# Designing a minibinder for a Salinigranum permease, side chain by side chain

An arginine stands out on one helical face of today's target, a positive charge amid acidic side chains and a small nonpolar patch. The target is a multidrug DMT transporter permease from Salinigranum, possibly just one domain of it. Everything we say about binding rests on evaluating predicted structures, so poses and outcomes alike are computed rather than measured.

Here is the target: MRWLQSGLRRDICVIVAELDDPTGQQAKAALERHYDDRIRPKTFHGALDALVRDGFLSRRQDGLADRYALTDAGERRLLDQHAWVASATEALAERDDRERGDGAT

And here is our starting minibinder: SAEEERRRIYEQYARQLLERLERLKAEGKASPEAVSQILRRISGAVEALPGDPVIQSYYRQIVELADN

In silico complex, binder last:
């Protein structure tokens, strides 16, 4: 089952946050482990390039490989996206409580 | 509520920024650039939730640690 490609950019940001300045290969390997599936190199590097272009990741050369970090904008967007997901899952729990008739009030 | 979840997440983030600065200083990696980045990010958290006393407390601690 394949996820929508729009989620790949978000998931790359998560991995970059977790690994602290990974190389592209390190990020790819970690994300493939998370998905339990392979990611085509062109698709992965295209997403990395888009994230750098859009200002959510910075890229710096470290020897023969590039390393990636969240920019200020990337870190803020990741936090706001996390808050949005957390609020949605809280809404689900609140709806379930209301349907169980816990509203004796 | 969405507001409570957002507040909790930003308060945790502010704490993590302090811990990040502490770690950088302990490792001898608290360069002016690294400290400046942490200061910008905690200022962003203050801006995101103005008046939050927990975040303001972490902001004050970060500023004090950055000055030492």
């Amino acid at each position: 089952m394949r996820w929508l490609q729009s989620g790949l950019r978000r998931d790359i940001c998560v991995i970059v946050a977790e690994l602290d300045d990974p190389t592209g290969q390190q990020a790819k390997a970690a994300l493939e482990r998370h998905y339990d599936d392979r990611i085509r190199p062109k698709t992965f590097h295209g997403a990395l390039d888009a994230l750098v272009r859009d200002g959510f990741l910075s890229r710096r050369q470290d020897g023969l490989a590039d390393r990636y970090a969240l920019t200020d904008a990337g870190e803020r967007r990741l936090l706001d996206q996390h808050a949005w997901v957390a609020s949605a899952t809280e809404a689900l729990a609140e709806r379930d409580d209301r349907e169980r008739g816990d509203g004796a009030t | 509520s969405a507001e409570e979840e957002r507040r909790r997440i930003y308060e945790q983030y502010a704490r993590q920024l302090l811990e990040r600065l502490e770690r950088l200083k302990a490792e001898g990696k608290a360069s002016p650039e690294a400290v400046s980045q942490i200061l910008r990010r905690i200022s962003g958290a203050v801006e995101a939730l103005p008046g939050d006393p927990v975040i303001q407390s972490y902001y004050r601690q970060i500023v004090e640690l950055a000055d030492n």

The binder has 68 residues, so any residue numbered 70 or above belongs to the target. The binder's first helix lies along the target from Glu75 to Glu90, while its second meets the stretch from Leu70 to Arg76. A script chooses the replacements, and each trial is compared with the best design so far, the incumbent.

## Tyr13 to Arg

Tyr13 to Arg ranks better and becomes the incumbent. In the binder's first helix, the tyrosine hydrogen-bonds to the target's Glu75 and rests against it and Leu79. Arginine keeps the Leu79 contact and forms a salt bridge with Glu75, while the binder's Arg40 settles against Asp72. Arginine probably suits this spot because it offers both a hydrocarbon stem for the leucine and a positive tip for the acid.

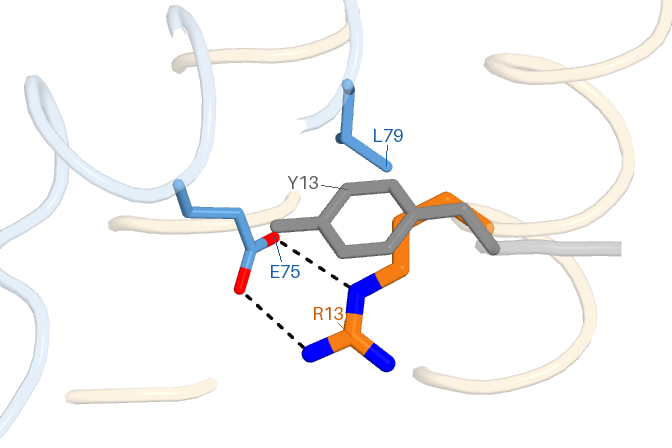
Tyr13 to Arg beside Glu75 and Leu79, with the old side chain in gray, the new one in orange and target residues in blue. Only one of the repeated predictions is pictured each time, with dashes for its possible hydrogen bonds; some don't hold up in repeat predictions, and the text doesn't count them.

## Glu5 to Arg

Glu5 to Arg brings a large predicted loss. Near the start of the first helix, the glutamate touches the target's Ala86 and Ser87 and sits close to the like-charged Glu90. Reversing the charge sounds attractive, yet the variant cannot be placed reliably on the target. The contacts do not explain why.

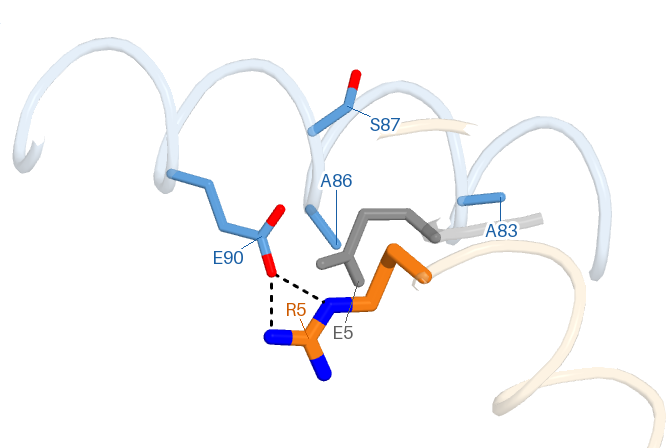
Glu5 to Arg near the target's Ala83, Ala86, Ser87 and Glu90.

## Arg40 to Asn

With Arg40 to Asn, the design ranks worse. From the second helix, the arginine leans on the target's Asp72 and forms a salt bridge with it. Asparagine, shorter and neutral, only brushes that residue, so the lost reach and charge are the likely cost.

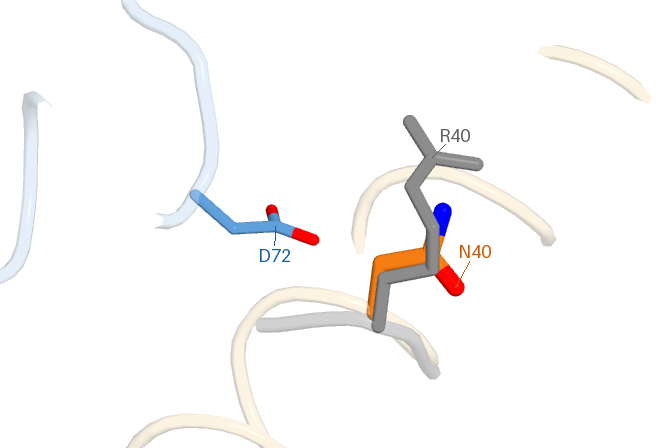
Arg40 to Asn beside the target's Asp72.

## Arg41 to Tyr

Next door, Arg41 to Tyr ranks far worse. This arginine lies against the target's Asp72 and Glu75, forms salt bridges with both, and hydrogen-bonds to the backbone of Leu70. The variant has no dependable pose, plausibly because a neutral ring cannot stand in for that charged network.

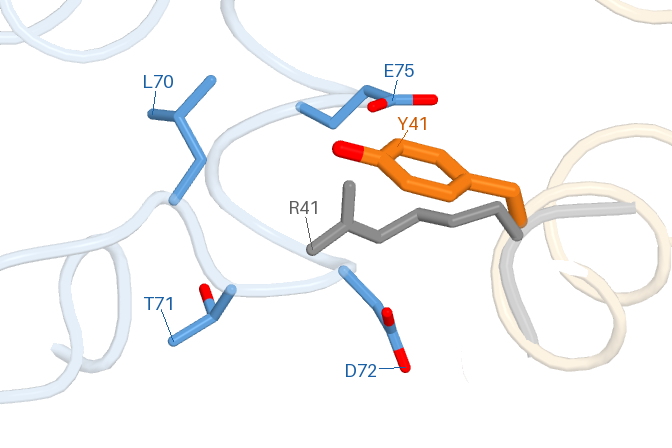
Arg41 to Tyr, laid onto the earlier pose, with the target's Leu70, Thr71, Asp72 and Glu75.

## Ala2 to Glu, Glu5 to Arg, Tyr10 to Leu

Together, Ala2 to Glu, Glu5 to Arg and Tyr10 to Leu give a large predicted loss, leaving the binder's placement uncertain. Ala2, in the opening loop, only grazes the target's Ser87. Tyr10, in the first helix, lies against Arg76 and Leu79 and hydrogen-bonds to Asp80, which leucine's side chain cannot do. But Arg5 already causes a large loss alone, so we learn little about the other two.

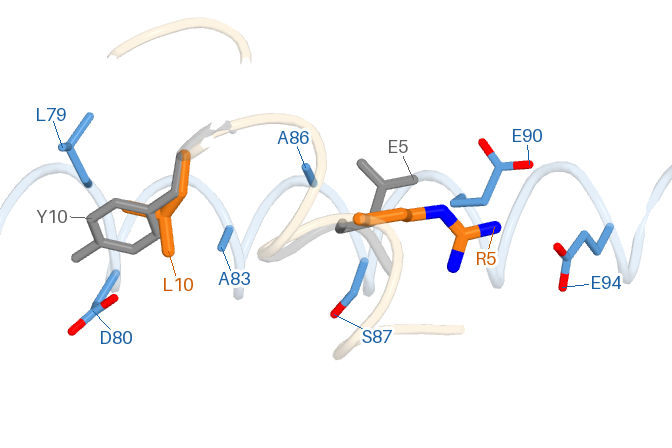
Glu5 to Arg and Tyr10 to Leu, laid onto the earlier pose, along the target helix from Leu79 to Glu94.

## Ile9 to Ala

Trimming Ile9 to Ala ranks far worse. The isoleucine projects from the first helix into the patch formed by the target's Leu79, His82 and Ala83, and alanine hardly reaches them. Over on the second helix, Arg40 also loses its contact and salt bridge with Asp72. We can infer that nonpolar bulk here helps seat the whole binder.

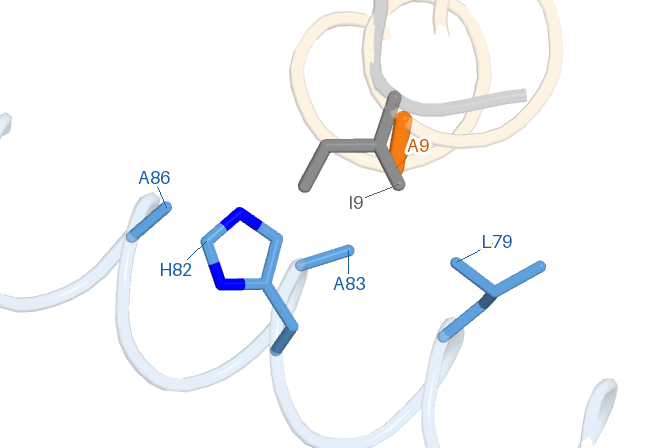
Ile9 to Ala facing the target's Leu79, His82, Ala83 and Ala86.

## Glu5 to Asn, Arg13 to Phe, Arg40 to Leu

A large predicted loss follows Glu5 to Asn, Arg13 to Phe and Arg40 to Leu. No clear binding arrangement emerges. Asparagine removes the negative charge near the target's Glu90, but phenylalanine and leucine cannot keep the salt bridges to Glu75 and Asp72. Those lost pairings are reasonable suspects, though we cannot divide the blame.

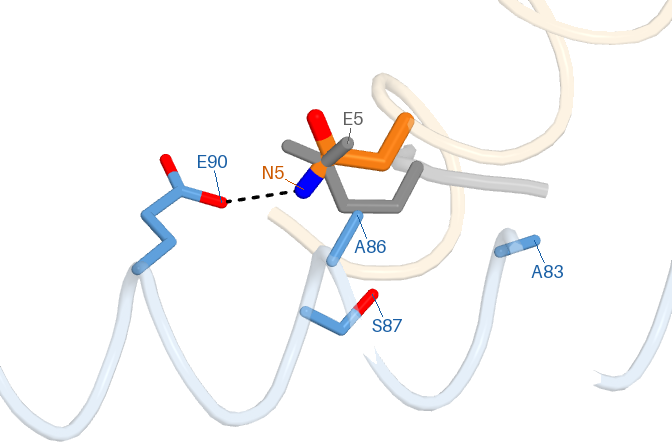
Glu5 to Asn near the target's Ala83, Ala86, Ser87 and Glu90.

## Ala2 to Glu, Tyr10 to Arg, Glu47 to Asp

The combination of Ala2 to Glu, Tyr10 to Arg and Glu47 to Asp ranks far worse, with no trustworthy pose. In the incumbent, the target's Arg76 has the Tyr10 ring against it and a salt bridge to Glu47 of the second helix. The variant swaps that ring for a like charge and shortens the acid. Either could matter, as could the new charge at position 2.

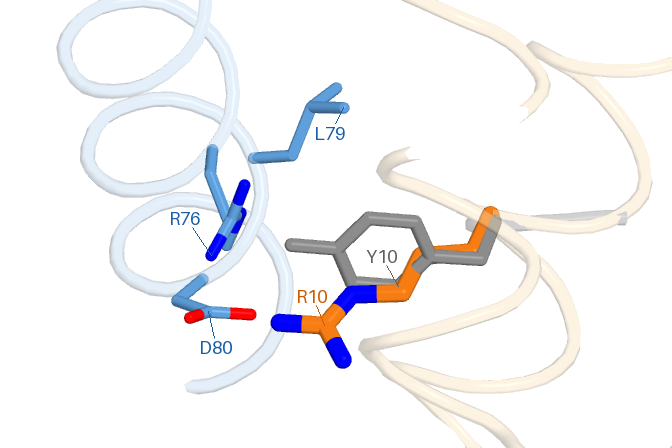
Tyr10 to Arg, laid onto the earlier pose, with the target's Arg76, Leu79 and Asp80.

## Tyr10 to Trp, Arg41 to Asp, Glu47 to Tyr

Tyr10 to Trp, Arg41 to Asp and Glu47 to Tyr also produce a large predicted loss, and the complex is poorly defined. Tryptophan lacks the hydroxyl that tyrosine offers Asp80, and Tyr47 cannot form a salt bridge with Arg76. Asp41 would face the target's acidic Asp72 and Glu75. That repulsion may be enough, but this trial does not isolate it.

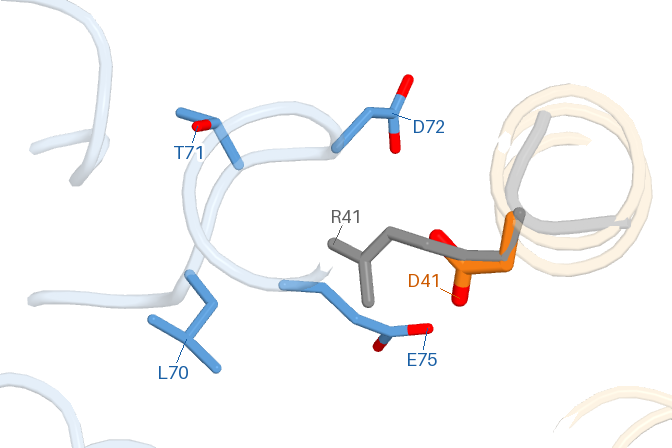
Arg41 to Asp, laid onto the earlier pose, with the target's Leu70, Thr71, Asp72 and Glu75.

## Arg6 to Glu

On its own, Arg6 to Glu ranks far worse. In the incumbent, this first-helix arginine forms a salt bridge with the target's Asp80 and rests on Ala83. Glutamate would turn that attraction into repulsion, which may be why the binder finds no convincing position.

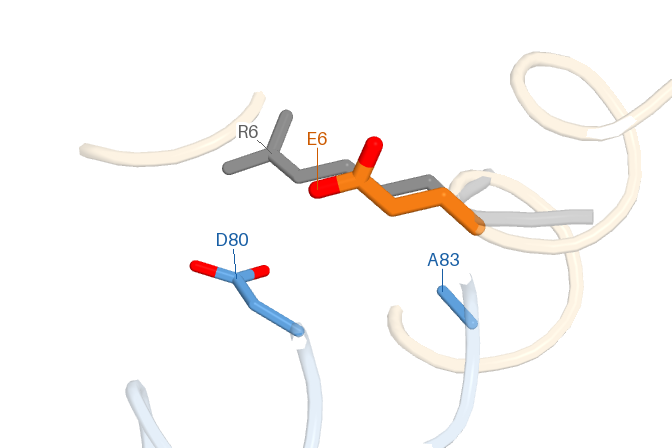
Arg6 to Glu, laid onto the earlier pose, beside the target's Asp80 and Ala83.

## Glu5 to Asp

Shortening Glu5 to Asp is a predicted loss. Aspartate remains near the target's like-charged Glu90 but gives up the contacts with Ala86 and Ser87. It seems to keep the glutamate's drawback while losing its useful packing.

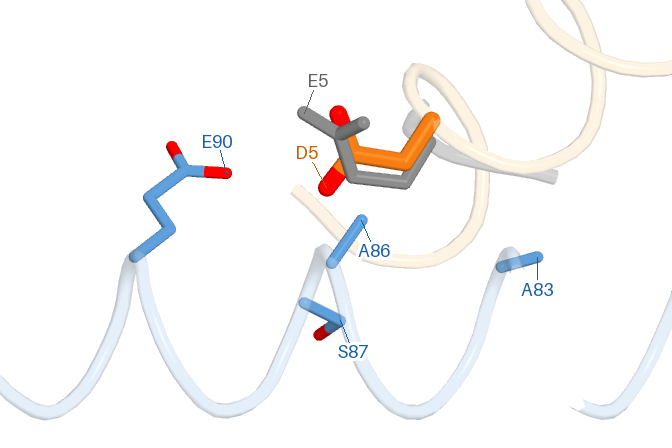
Glu5 to Asp near the target's Ala83, Ala86, Ser87 and Glu90.

## Glu5 to Ile, Ile9 to Leu, Glu47 to Arg

With Glu5 to Ile, Ile9 to Leu and Glu47 to Arg, the design ranks far worse and its pose is unresolved. Ile5 brings a branched side chain toward the target's Ala86, Leu9 changes the shape presented to the Leu79 patch, and Arg47 puts a positive charge where Arg76 had an acidic partner. We cannot tell whether leucine alone would be tolerated.

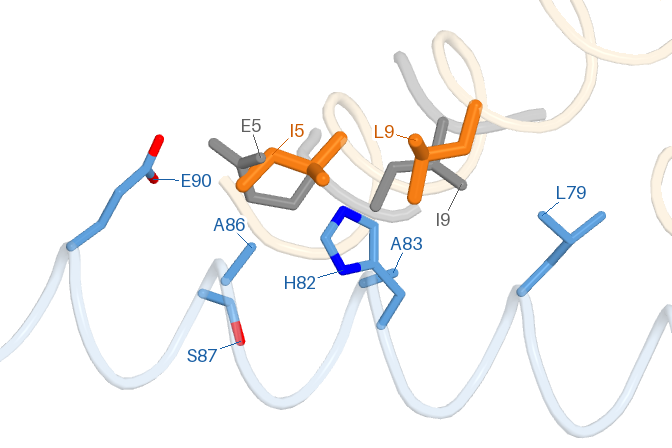
Glu5 to Ile and Ile9 to Leu facing the target's Leu79, His82, Ala83, Ala86, Ser87 and Glu90.

## Arg13 to Gln

Arg13 to Gln makes for a large predicted loss, with no reliable model of the complex. Glutamine can donate hydrogen bonds, but it cannot keep the salt bridge to the target's Glu75 and has less to lay against Leu79. Since the neutral tyrosine does support a pose, size and reach probably matter here alongside charge.

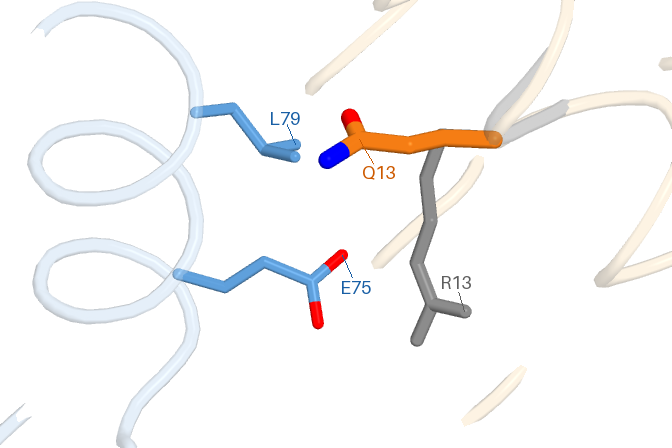
Arg13 to Gln, laid onto the earlier pose, beside the target's Glu75 and Leu79.

## Ile9 to Ala, Tyr10 to Leu, Gln16 to Ala

Ile9 to Ala, Tyr10 to Leu and Gln16 to Ala, all in the first helix, rank far worse as a set. The placement is again uncertain. Gln16 has no steady target contact to lose, whereas the other replacements thin the packing around Leu79 and remove the hydroxyl that meets Asp80. Ala9 is costly alone and could account for much of this result.

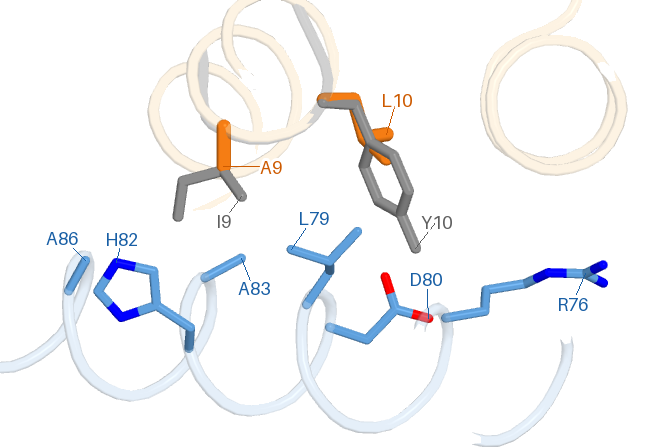
Ile9 to Ala and Tyr10 to Leu, laid onto the earlier pose, with the target's Arg76, Leu79, Asp80, His82, Ala83 and Ala86.

## Ala2 to Lys, Glu5 to Pro, Glu47 to Asp

Ala2 to Lys, Glu5 to Pro and Glu47 to Asp yield a predicted gain, and all three pass into the new incumbent. Lys2, like the alanine, only skims the target's Ser87. Pro5 nestles against Ala86 and Glu90 without the glutamate's negative charge, and proline is often tolerated in a helix's first turn.

Asp47 gives up the salt bridge to Arg76 and scarcely contacts it. Meanwhile Tyr10 gains a hydrogen bond to Arg76, and the binder's Arg6 comes close to that like charge. Relieving the repulsion at Glu90 while keeping some packing is a plausible explanation, but no replacement can claim the credit alone.

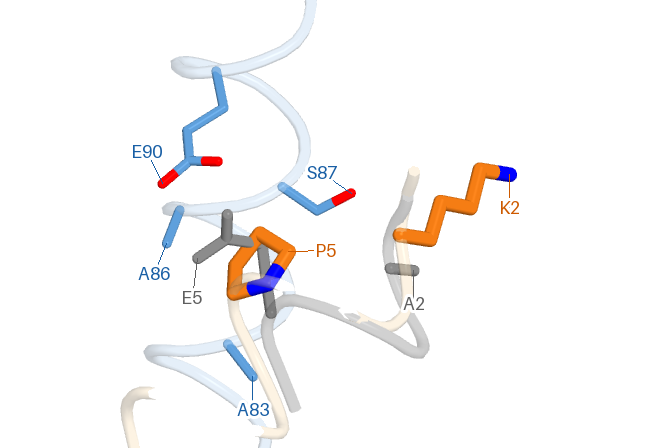
Glu5 to Pro and Ala2 to Lys near the target's Ala83, Ala86, Ser87 and Glu90.

## Arg41 to Glu

Against this incumbent, Arg41 to Glu ranks far worse, and no credible pose remains. Glutamate would point a negative charge at the target's Asp72 and Glu75 and could not donate the hydrogen bond to Leu70's backbone. As the neutral tyrosine also fares badly, losing arginine's interactions probably matters even without added repulsion.

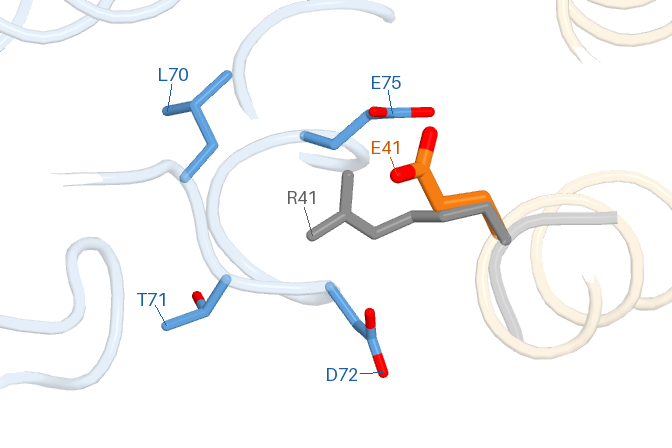
Arg41 to Glu, laid onto the earlier pose, with the target's Leu70, Thr71, Asp72 and Glu75.

## Arg6 to Asn

From Arg6 to Asn we get a large predicted loss. Asparagine removes the like charge near the target's Arg76, but it also loses the salt bridge to Asp80 and retains only a faint contact with Ala83. What arginine contributes appears to outweigh its awkward neighbor, consistent with the glutamate result.

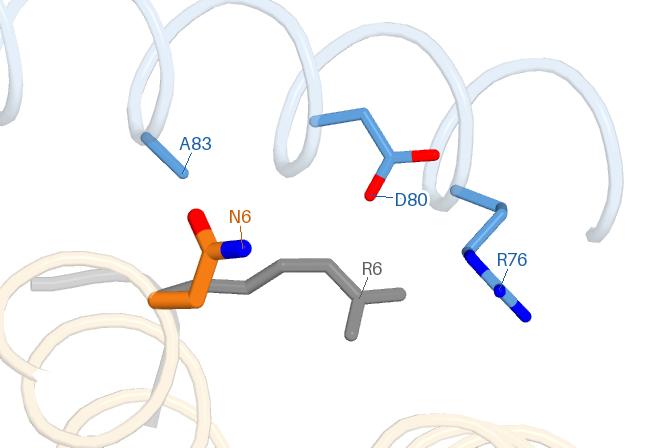
Arg6 to Asn near the target's Arg76, Asp80 and Ala83.

## Pro5 to Ser, Arg41 to Phe, Ala48 to Asp

Pro5 to Ser, Arg41 to Phe and Ala48 to Asp together rank far worse, so the incumbent stands. There are new contacts: Ser5 touches the target's Ala83 and hydrogen-bonds to Glu90, and Phe41 lies against Glu75, Arg76 and Leu79. In the second helix, where Ala48 only grazes Arg76, aspartate forms salt bridges with Arg76 and Arg77, although it sits near the like-charged Asp80.

However, Arg41's salt bridges disappear, and the binder's Gln37 takes over the hydrogen bond to Leu70's backbone. Tyr10 loses its hydrogen bond to Arg76, and Arg6 is no longer close to that residue. The new contacts apparently fail to compensate. Losing Arg41 is a likely contributor, given the single replacements there.

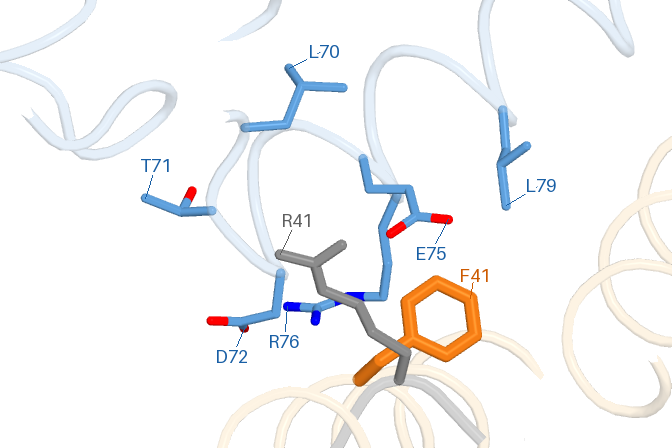
Arg41 to Phe with the target's Leu70, Thr71, Asp72, Glu75, Arg76 and Leu79.

## What this target wants

The best design overall carries Ala2 to Lys, Glu5 to Pro, Tyr13 to Arg and Glu47 to Asp. It ranks far better than the start, and its interface is predicted with confidence.

Its sequence is: SKEEPRRRIYEQRARQLLERLERLKAEGKASPEAVSQILRRISGAVDALPGDPVIQSYYRQIVELADN

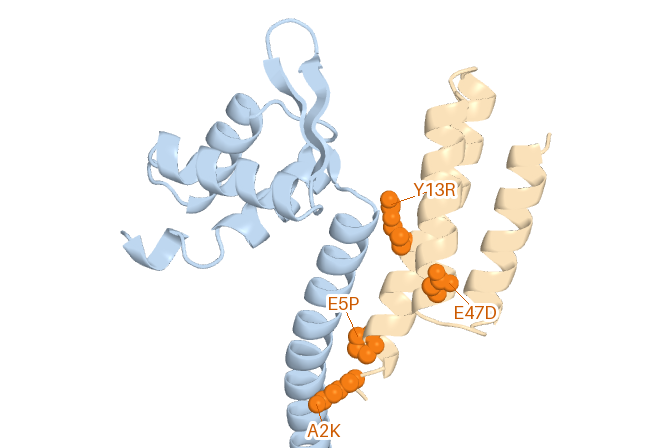
The whole final complex, with the target in pale blue, the binder in pale orange and side chains that differ from the start as orange spheres.

The predictions favor long, positive side chains facing the target's acids: Arg41 at Asp72, Glu75 and the Leu70 backbone, Arg13 at Glu75, Arg6 at Asp80 and, with a smaller penalty for its loss, Arg40 at Asp72. The binder's Arg8 also pairs with Glu90 in the final model, though no trial tests it.

Amid these charges, they favor nonpolar bulk at position 9, where isoleucine covers Leu79, His82 and Ala83. Tyr10 adds a ring against Arg76 and Leu79 and hydrogen bonds to Arg76 and Asp80. Every design that replaces it ranks far worse, though always with other changes present. At position 5 they favor the compact, neutral proline, with the caveat that it arrives alongside Lys2 and Asp47.

The predictions argue against shrinking Ile9, against neutralizing or reversing the tested arginines, and against aspartate or arginine at position 5. On this target, a nearby acid does not guarantee that an added positive charge will help.